The target is a bacterial rhodanese-related sulfurtransferase, possibly a single domain of it.

Target sequence: MENTGSILKRLQDWYVSRCNDDWEHTYGVFITNIDNPGWSLKVELKDTPLYELAFKEIKIQRSEENDWIICKVEEGNFQGYAGPNNLEELLSIFLDWAEENDR

Starting nanobody, numbered sequentially along the chain: QVQLQESGGGLVQPGGSLRLSCAASGSITIINKMGWYRQDPGKGRELVALILSSGSTRYAGSVKGRFTISRDNAKNTVYLEMSSLKPEDTAVYYCNALIYNLEEGFQEFWGQGTQVTVSS

Structure prediction before any mutation:
Amino acid sequence: MENTGSILKRLQDWYVSRCNDDWEHTYGVFITNIDNPGWSLKVELKDTPLYELAFKEIKIQRSEENDWIICKVEEGNFQGYAGPNNLEELLSIFLDWAEENDR
Amino acid sequence: QVQLQESGGGLVQPGGSLRLSCAASGSITIINKMGWYRQDPGKGRELVALILSSGSTRYAGSVKGRFTISRDNAKNTVYLEMSSLKPEDTAVYYCNALIYNLEEGFQEFWGQGTQVTVSS
């Protein structure tokens, strides 16, 4: 996959595409840890093409208890949560959605 | 409607090799990820390998170094190259995919399963 951008570059590129001297001073992308252990991703969508688009909730639970992902859109925010080894997978869900709908 | 079509299972001796294939067809905008799970009778499905749209892969520890997952994006097909097979690899193998389309959003799909039996 020599021409596929890394998750980090794709996330950076999306963020840069939202910067318009206004959005980035009020809204943003937030990645934190949660006490499970795991990850939380919040992306504030207001004033982006993604605002108020429908998003069918995703819930994935695998055989290991810490191997899970939940994604939803709530109150104008993309809210993603995942087990400790699932950050890349969580980010890929947001980015595939965002990139398809940012056209 | 999306369908996943698996092939390549069968009976093989210990130390042998098999290649599983899974082709996705239907109403597809993006395949976020594809992968393989396996299931012994009376147990839950265990992740074997997955590959993201980016090409990043993940393997169960029990198969790492012996199995290789790959994806042909032009054909919406995922492959599992299984080598150095052991009796404990005997299971029904299921293709799994997370697929996005504009009308229904993200949905998870499963194949019907293909039996892999490793026995003398």

All structures and mutation effects here come from computational prediction, and none has been measured.

The first design combines L50V+S53R in CDR2. In the starting nanobody, L50 only grazes target R62 and E89, while S53 donates a hydrogen bond to target D96. The pair is predicted to be deleterious, and the starting sequence remains the current lead. V50 keeps no lasting contact, and R53 forms salt bridges with target D96 and E99 but approaches the positively charged target R10. Either the shorter side chain at 50 or the long, charged one at 53 could be responsible.

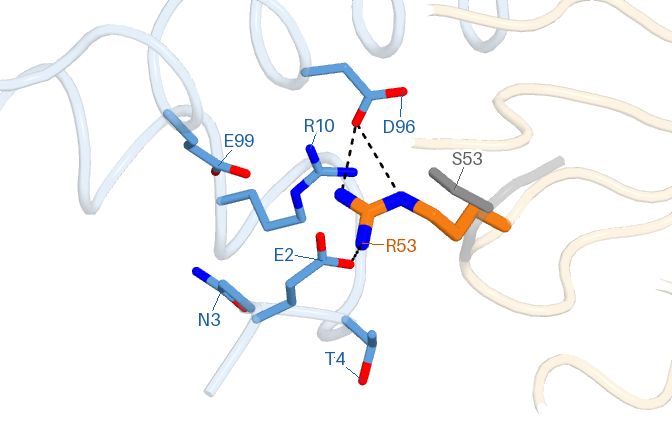
S53R near target R10, D96 and E99, with the old side chain in gray, the new one in orange and target residues in blue. Each close-up shows one of several predicted models, with close polar atoms joined by dashes; a bond that most other predictions lack is treated as absent in the text.

F106I changes a CDR3 phenylalanine that rests against target F55, I58, I93 and W97. Predicted affinity is much lower, and the model cannot place the nanobody with confidence. Isoleucine is hydrophobic too, but it is smaller and branches close to the backbone, so it probably cannot span this patch as the flat ring does.

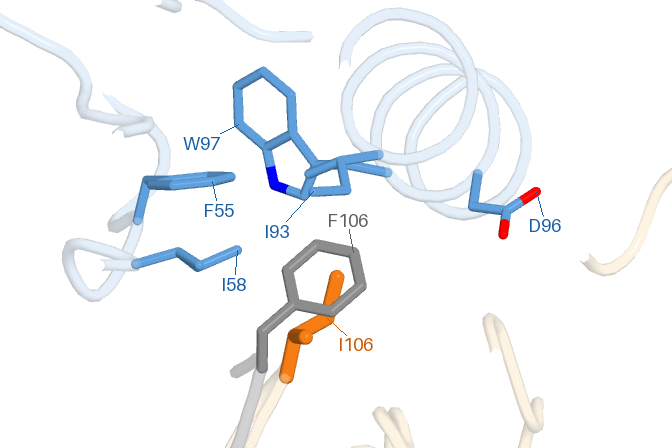
F106I laid onto the earlier pose, with target F55, I58, I93 and W97.

Also in CDR3, L98 lies against target I93, and the next design carries L98F. It ranks far lower and yields no reliable binding geometry. With no new contacts to inspect, one plausible explanation is that a rigid ring needs more room than is available beside target I93.

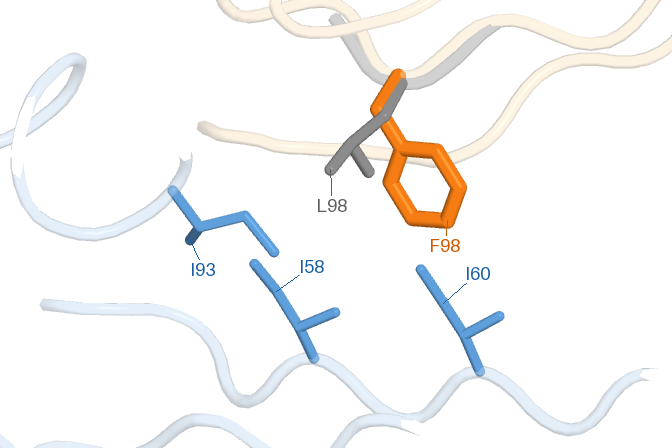
L98F laid onto the earlier pose, with target I58, I60 and I93.

S53E replaces the CDR2 serine that hydrogen-bonds to target D96. The mutation is predicted to destabilize the complex severely, leaving its arrangement uncertain. Glutamate would exchange a hydrogen-bond donor for a negative charge next to an aspartate, so repulsion is a likely cause.

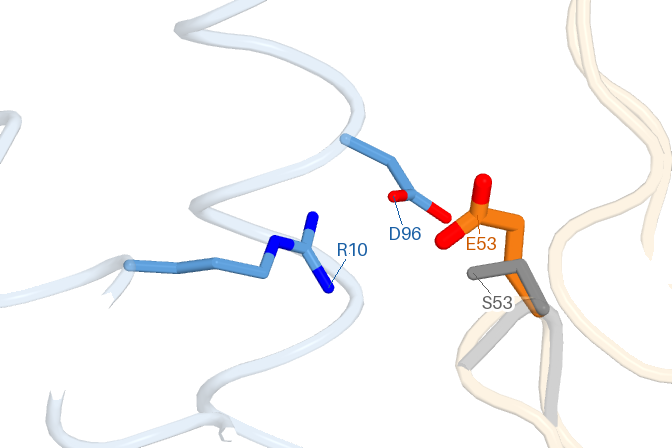
S53E laid onto the earlier pose, with target R10 and D96.

The neighboring CDR2 residue, L52, packs against target E88 and E89 and becomes its isomer in L52I. This is predicted to be beneficial, and the design becomes the current lead. I52 touches only E88, while binder S54 gains a hydrogen bond to that same glutamate. The different branching may let the loop settle into a better position for this bond.

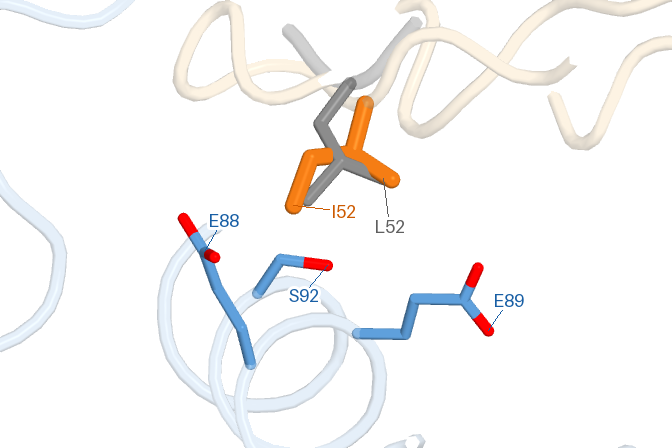
L52I with target E88, E89 and S92.

I52L+R58S reverts the isoleucine lying against target E88 and shortens a second CDR2 residue. Binder R58 forms a salt bridge with target D67 and a hydrogen bond with N86, although it sits close to the like charge of target R62. The combination is expected to reduce affinity sharply.

L52 regains its contact with target E89, but S58 has no persistent partner and the nanobody shifts. Binder Y37 loses its hydrogen bond to target R62, binder L47 leaves that arginine, and binder S54 leaves target I7. Losing R58 is the likelier cause, although the reversion also gives up an earlier gain.

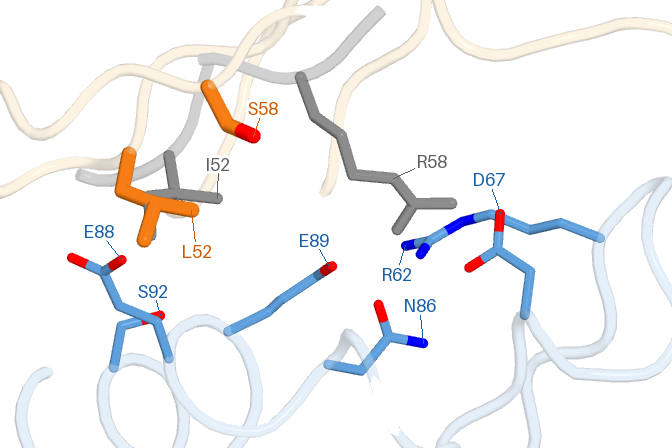
I52L+R58S with target R62, D67, N86, E88 and E89.

With I52 and R58 still in the current lead, S53D puts aspartate in place of the serine bonded to target D96. Predicted affinity falls steeply, and no dependable docked structure emerges. Both lengths of acidic side chain now give the same result, which points to negative charge beside target D96 as the problem.

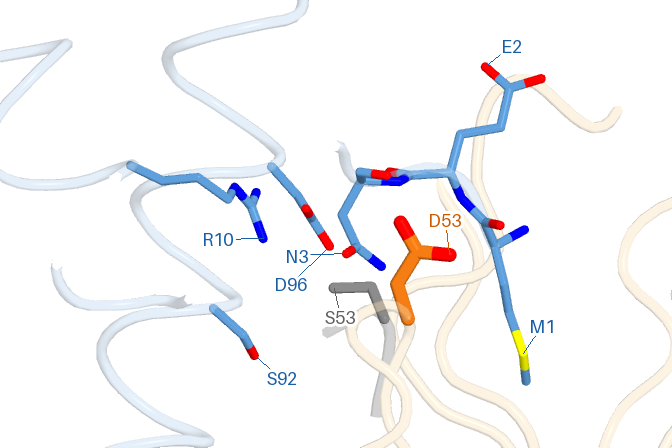
S53D laid onto the earlier pose, with target N3, R10, S92 and D96.

R58F substitutes an aromatic ring for the arginine that links to target D67 and N86. The design ranks far below the current lead, and its placement on the target is unresolved. Phenylalanine keeps much of the bulk but can make neither the salt bridge nor the hydrogen bond. These interactions appear to outweigh any cost of holding an arginine near target R62.

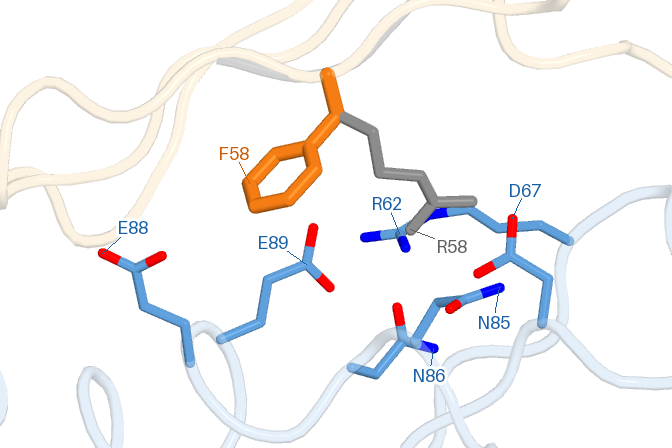
R58F laid onto the earlier pose, with target R62, D67 and N86.

In K33P+I52L, the mutated residues are a CDR1 lysine packed against target E89 and the CDR2 isoleucine against target E88. The pair is predicted to stabilize the complex, and both mutations enter the current lead. P33 keeps the contact with E89, and L52 touches both glutamates. Binder L47 gains a backbone hydrogen bond to target S63 and binder L50 settles against target R62, while binder N32 loses its bonds to target S92 and its packing on I93.

This sequence differs from the start only by K33P, so the proline can take the credit. It may stiffen CDR1, and it removes a positive charge that lay near target R62 in the starting model.

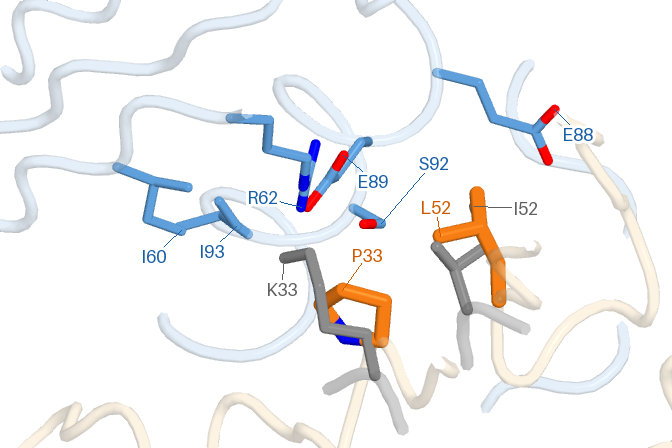
K33P+I52L with target R62, E88, E89, S92 and I93.

L50W+E108Y introduces two aromatic residues, one where CDR2's L50 meets target R62 and one where CDR3's E108 just brushes target I60. Predicted affinity is lower, so neither is kept. W50 contacts target R62 and E89, and Y108 packs against target I60. The added contacts do not explain the decline, which cannot be assigned to either mutation alone.

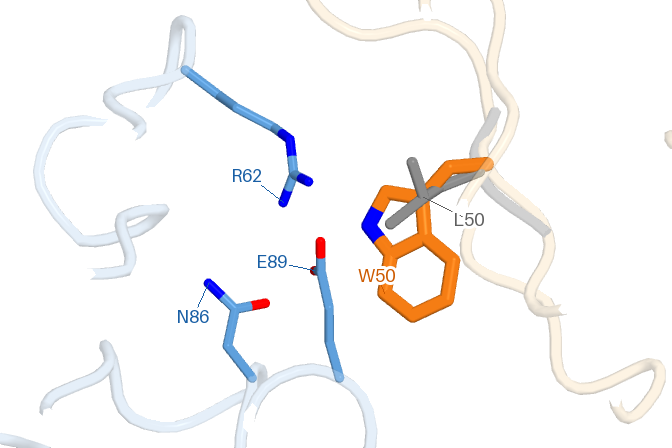
L50W with target R62, N86 and E89.

P33L+R58S replaces the proline against target E89 and the arginine paired with target D67 and N86. Together the mutations are predicted to be strongly deleterious. L33 still touches E89, but S58 again finds no stable partner. Binder N32 recovers its contacts with target S92 and I93, while binder L47 and L50 lose theirs with target R62 and S63. This largely undoes the rearrangement seen with proline, and every replacement of R58 has fared badly, so both mutations may contribute.

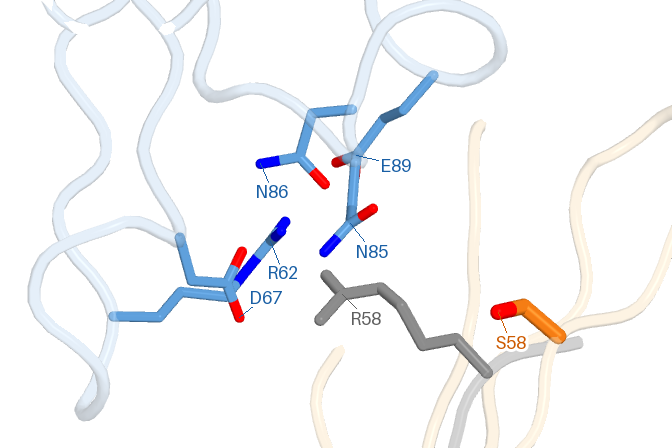
R58S with target R62, D67 and N86.

F106S+E108S places two serines in CDR3, where F106 covers target F55, I58, I93 and W97 and E108 lies at the edge of target I60. A large reduction in affinity is expected, and the model settles on no trustworthy complex. Loss of the ring is the probable cause, given the result with F106I, although E108S is not tested separately.

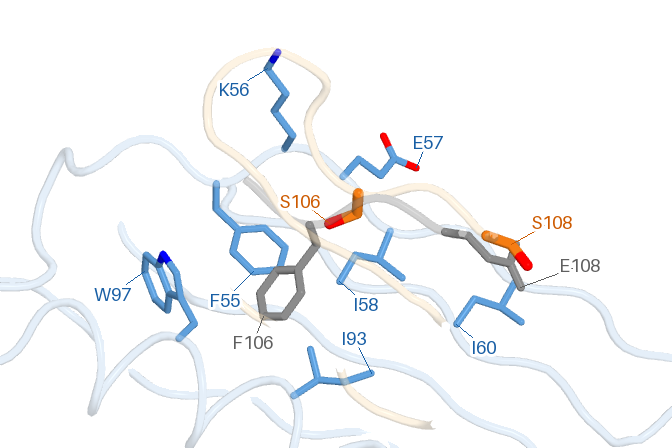
F106S+E108S with target F55, I58, I60, I93 and W97.

In CDR1, I30 packs against two acidic helix residues, target D96 and E100, and the next mutation is I30R. It is expected to enhance affinity and joins the current lead. R30 preserves both packing contacts and adds salt bridges to target D96, E99 and E100, while binder N32 switches its hydrogen bond from target D96 to S92.

Arginine seems well suited here because its long stem can pack while its charged tip reaches the acidic cluster. Target R10 is nearby, as it was for R53, so that proximity alone does not rule out a positive charge.

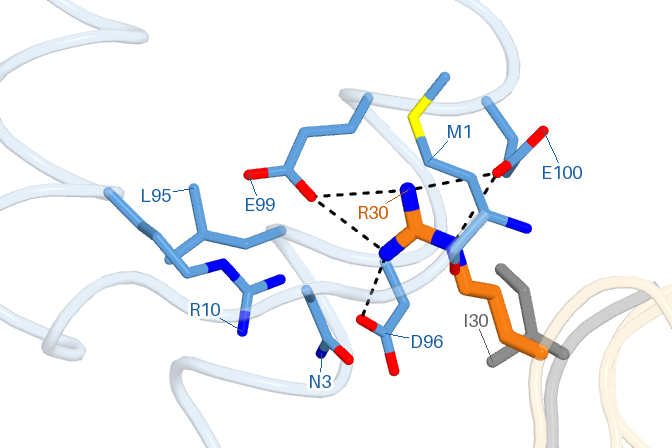
I30R with target R10, D96, E99 and E100.

R30L exchanges this arginine, with its salt bridges to target D96, E99 and E100, for a hydrophobic residue. The design ranks much lower, and R30 stays. L30 touches only target D96. Binder N32 regains its bond to that aspartate, but binder L102 loses contact with target E100. The result supports charge pairing as the main advantage of arginine here.

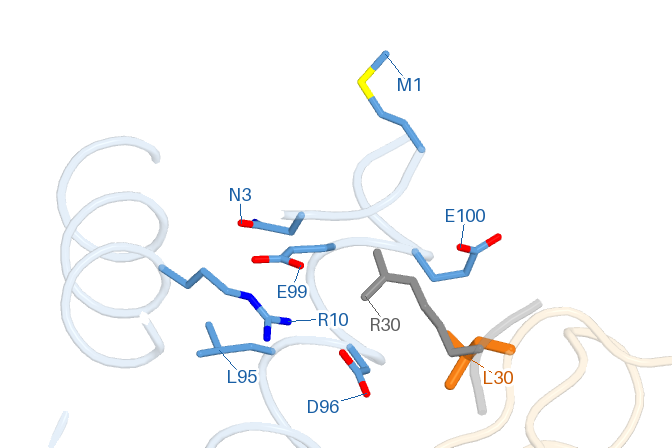
R30L with target R10, D96, E99 and E100.

In the current lead, binder S53 now hydrogen-bonds to target N3, and S53L replaces it with leucine. The mutation is predicted to destabilize the complex. L53 makes only marginal contact with target T4; binder N32 picks up a bond to target D96, and binder Y37 stops packing against target R62. Leucine apparently offers too little packing to make up for the lost hydroxyl.

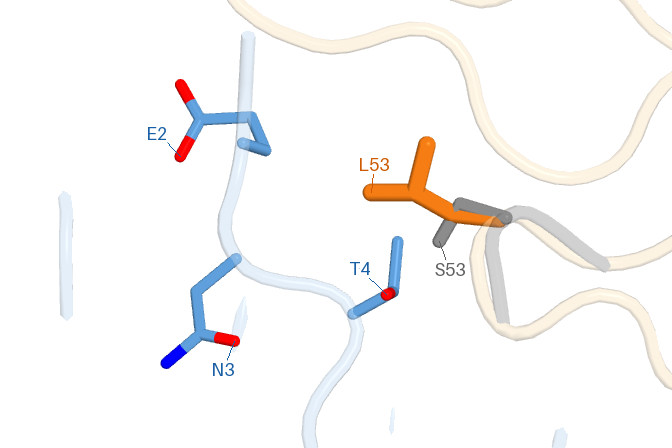
S53L with target E2, N3 and T4.

L102K alters a CDR3 leucine that leans on target E100. It is predicted to be neutral, and the current lead keeps leucine. K102 retains the packing and adds a hydrogen bond to the backbone of target E100, while binder Y37 loses its packing against target R62. The lysine forms no salt bridge, which may be why a positive charge brings no clear gain here.

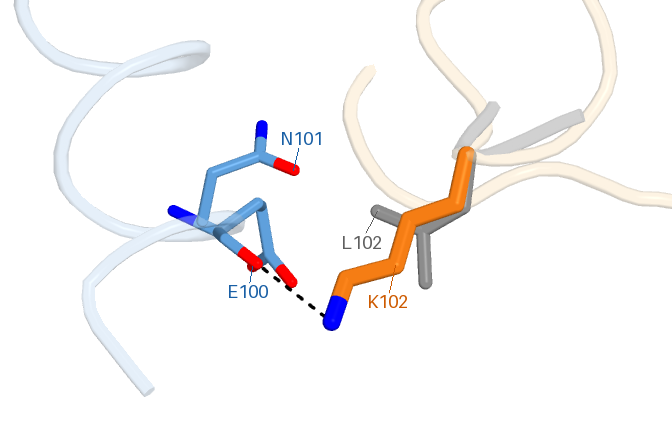
L102K with target E100 and N101.

F106W enlarges the CDR3 ring that contacts target F55, I58, I93 and W97. Predicted affinity is far lower. W106 still reaches the first three but touches target D96 instead of W97, and binder L102 comes away from target E100. The larger ring probably sits differently in the patch and disturbs the surrounding loop.

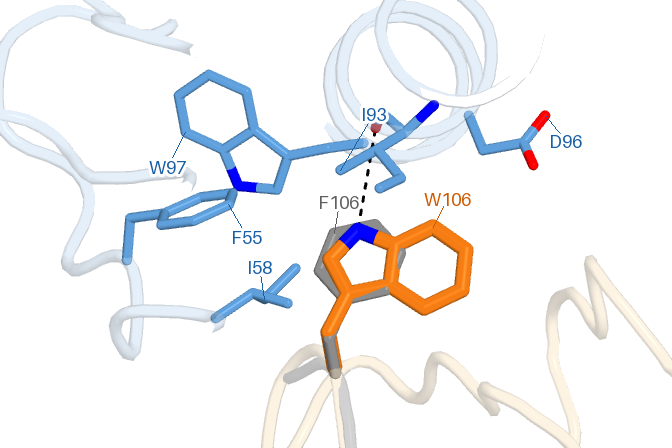
F106W with target F55, I58, I93, D96 and W97.

The best design overall carries I30R+K33P, with position 52 back at leucine. It ranks far higher than the starting nanobody, and its interface is modelled with confidence.

Final sequence: QVQLQESGGGLVQPGGSLRLSCAASGSITRINPMGWYRQDPGKGRELVALILSSGSTRYAGSVKGRFTISRDNAKNTVYLEMSSLKPEDTAVYYCNALIYNLEEGFQEFWGQGTQVTVSS

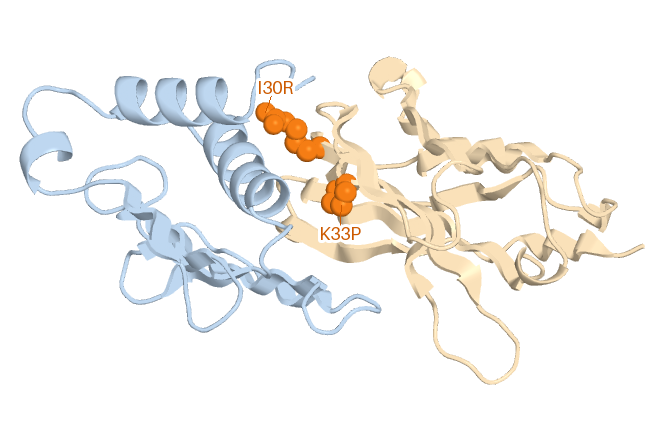
The final complex, with the target in pale blue, the binder in pale orange and side chains that differ from the start as orange spheres.

The predictions favor a binder that fits the hydrophobic patch of target F55, I58, I93 and W97 closely, using phenylalanine at 106 and leucine at 98. They also favor two arginines, one at 30 for target D96, E99 and E100 and one at 58 for target D67 and N86. Proline is preferred to lysine at 33, beside target E89, and the small, polar serine is preferred at 53. Position 52 accommodates leucine or isoleucine against target E88, although isoleucine is untested alongside P33, and position 102 accepts leucine or lysine. Binder Y100 contacts target W97, E100 and N101, and binder Y37 bonds to target R62, but neither is varied here.

The changes to avoid, on these predictions, are a smaller or larger side chain at 106, phenylalanine at 98, an acid or leucine at 53, and an uncharged residue in place of either arginine. Extra contacts alone are a poor guide, since the designs containing R53 or the W50 and Y108 pair add interactions and still rank lower.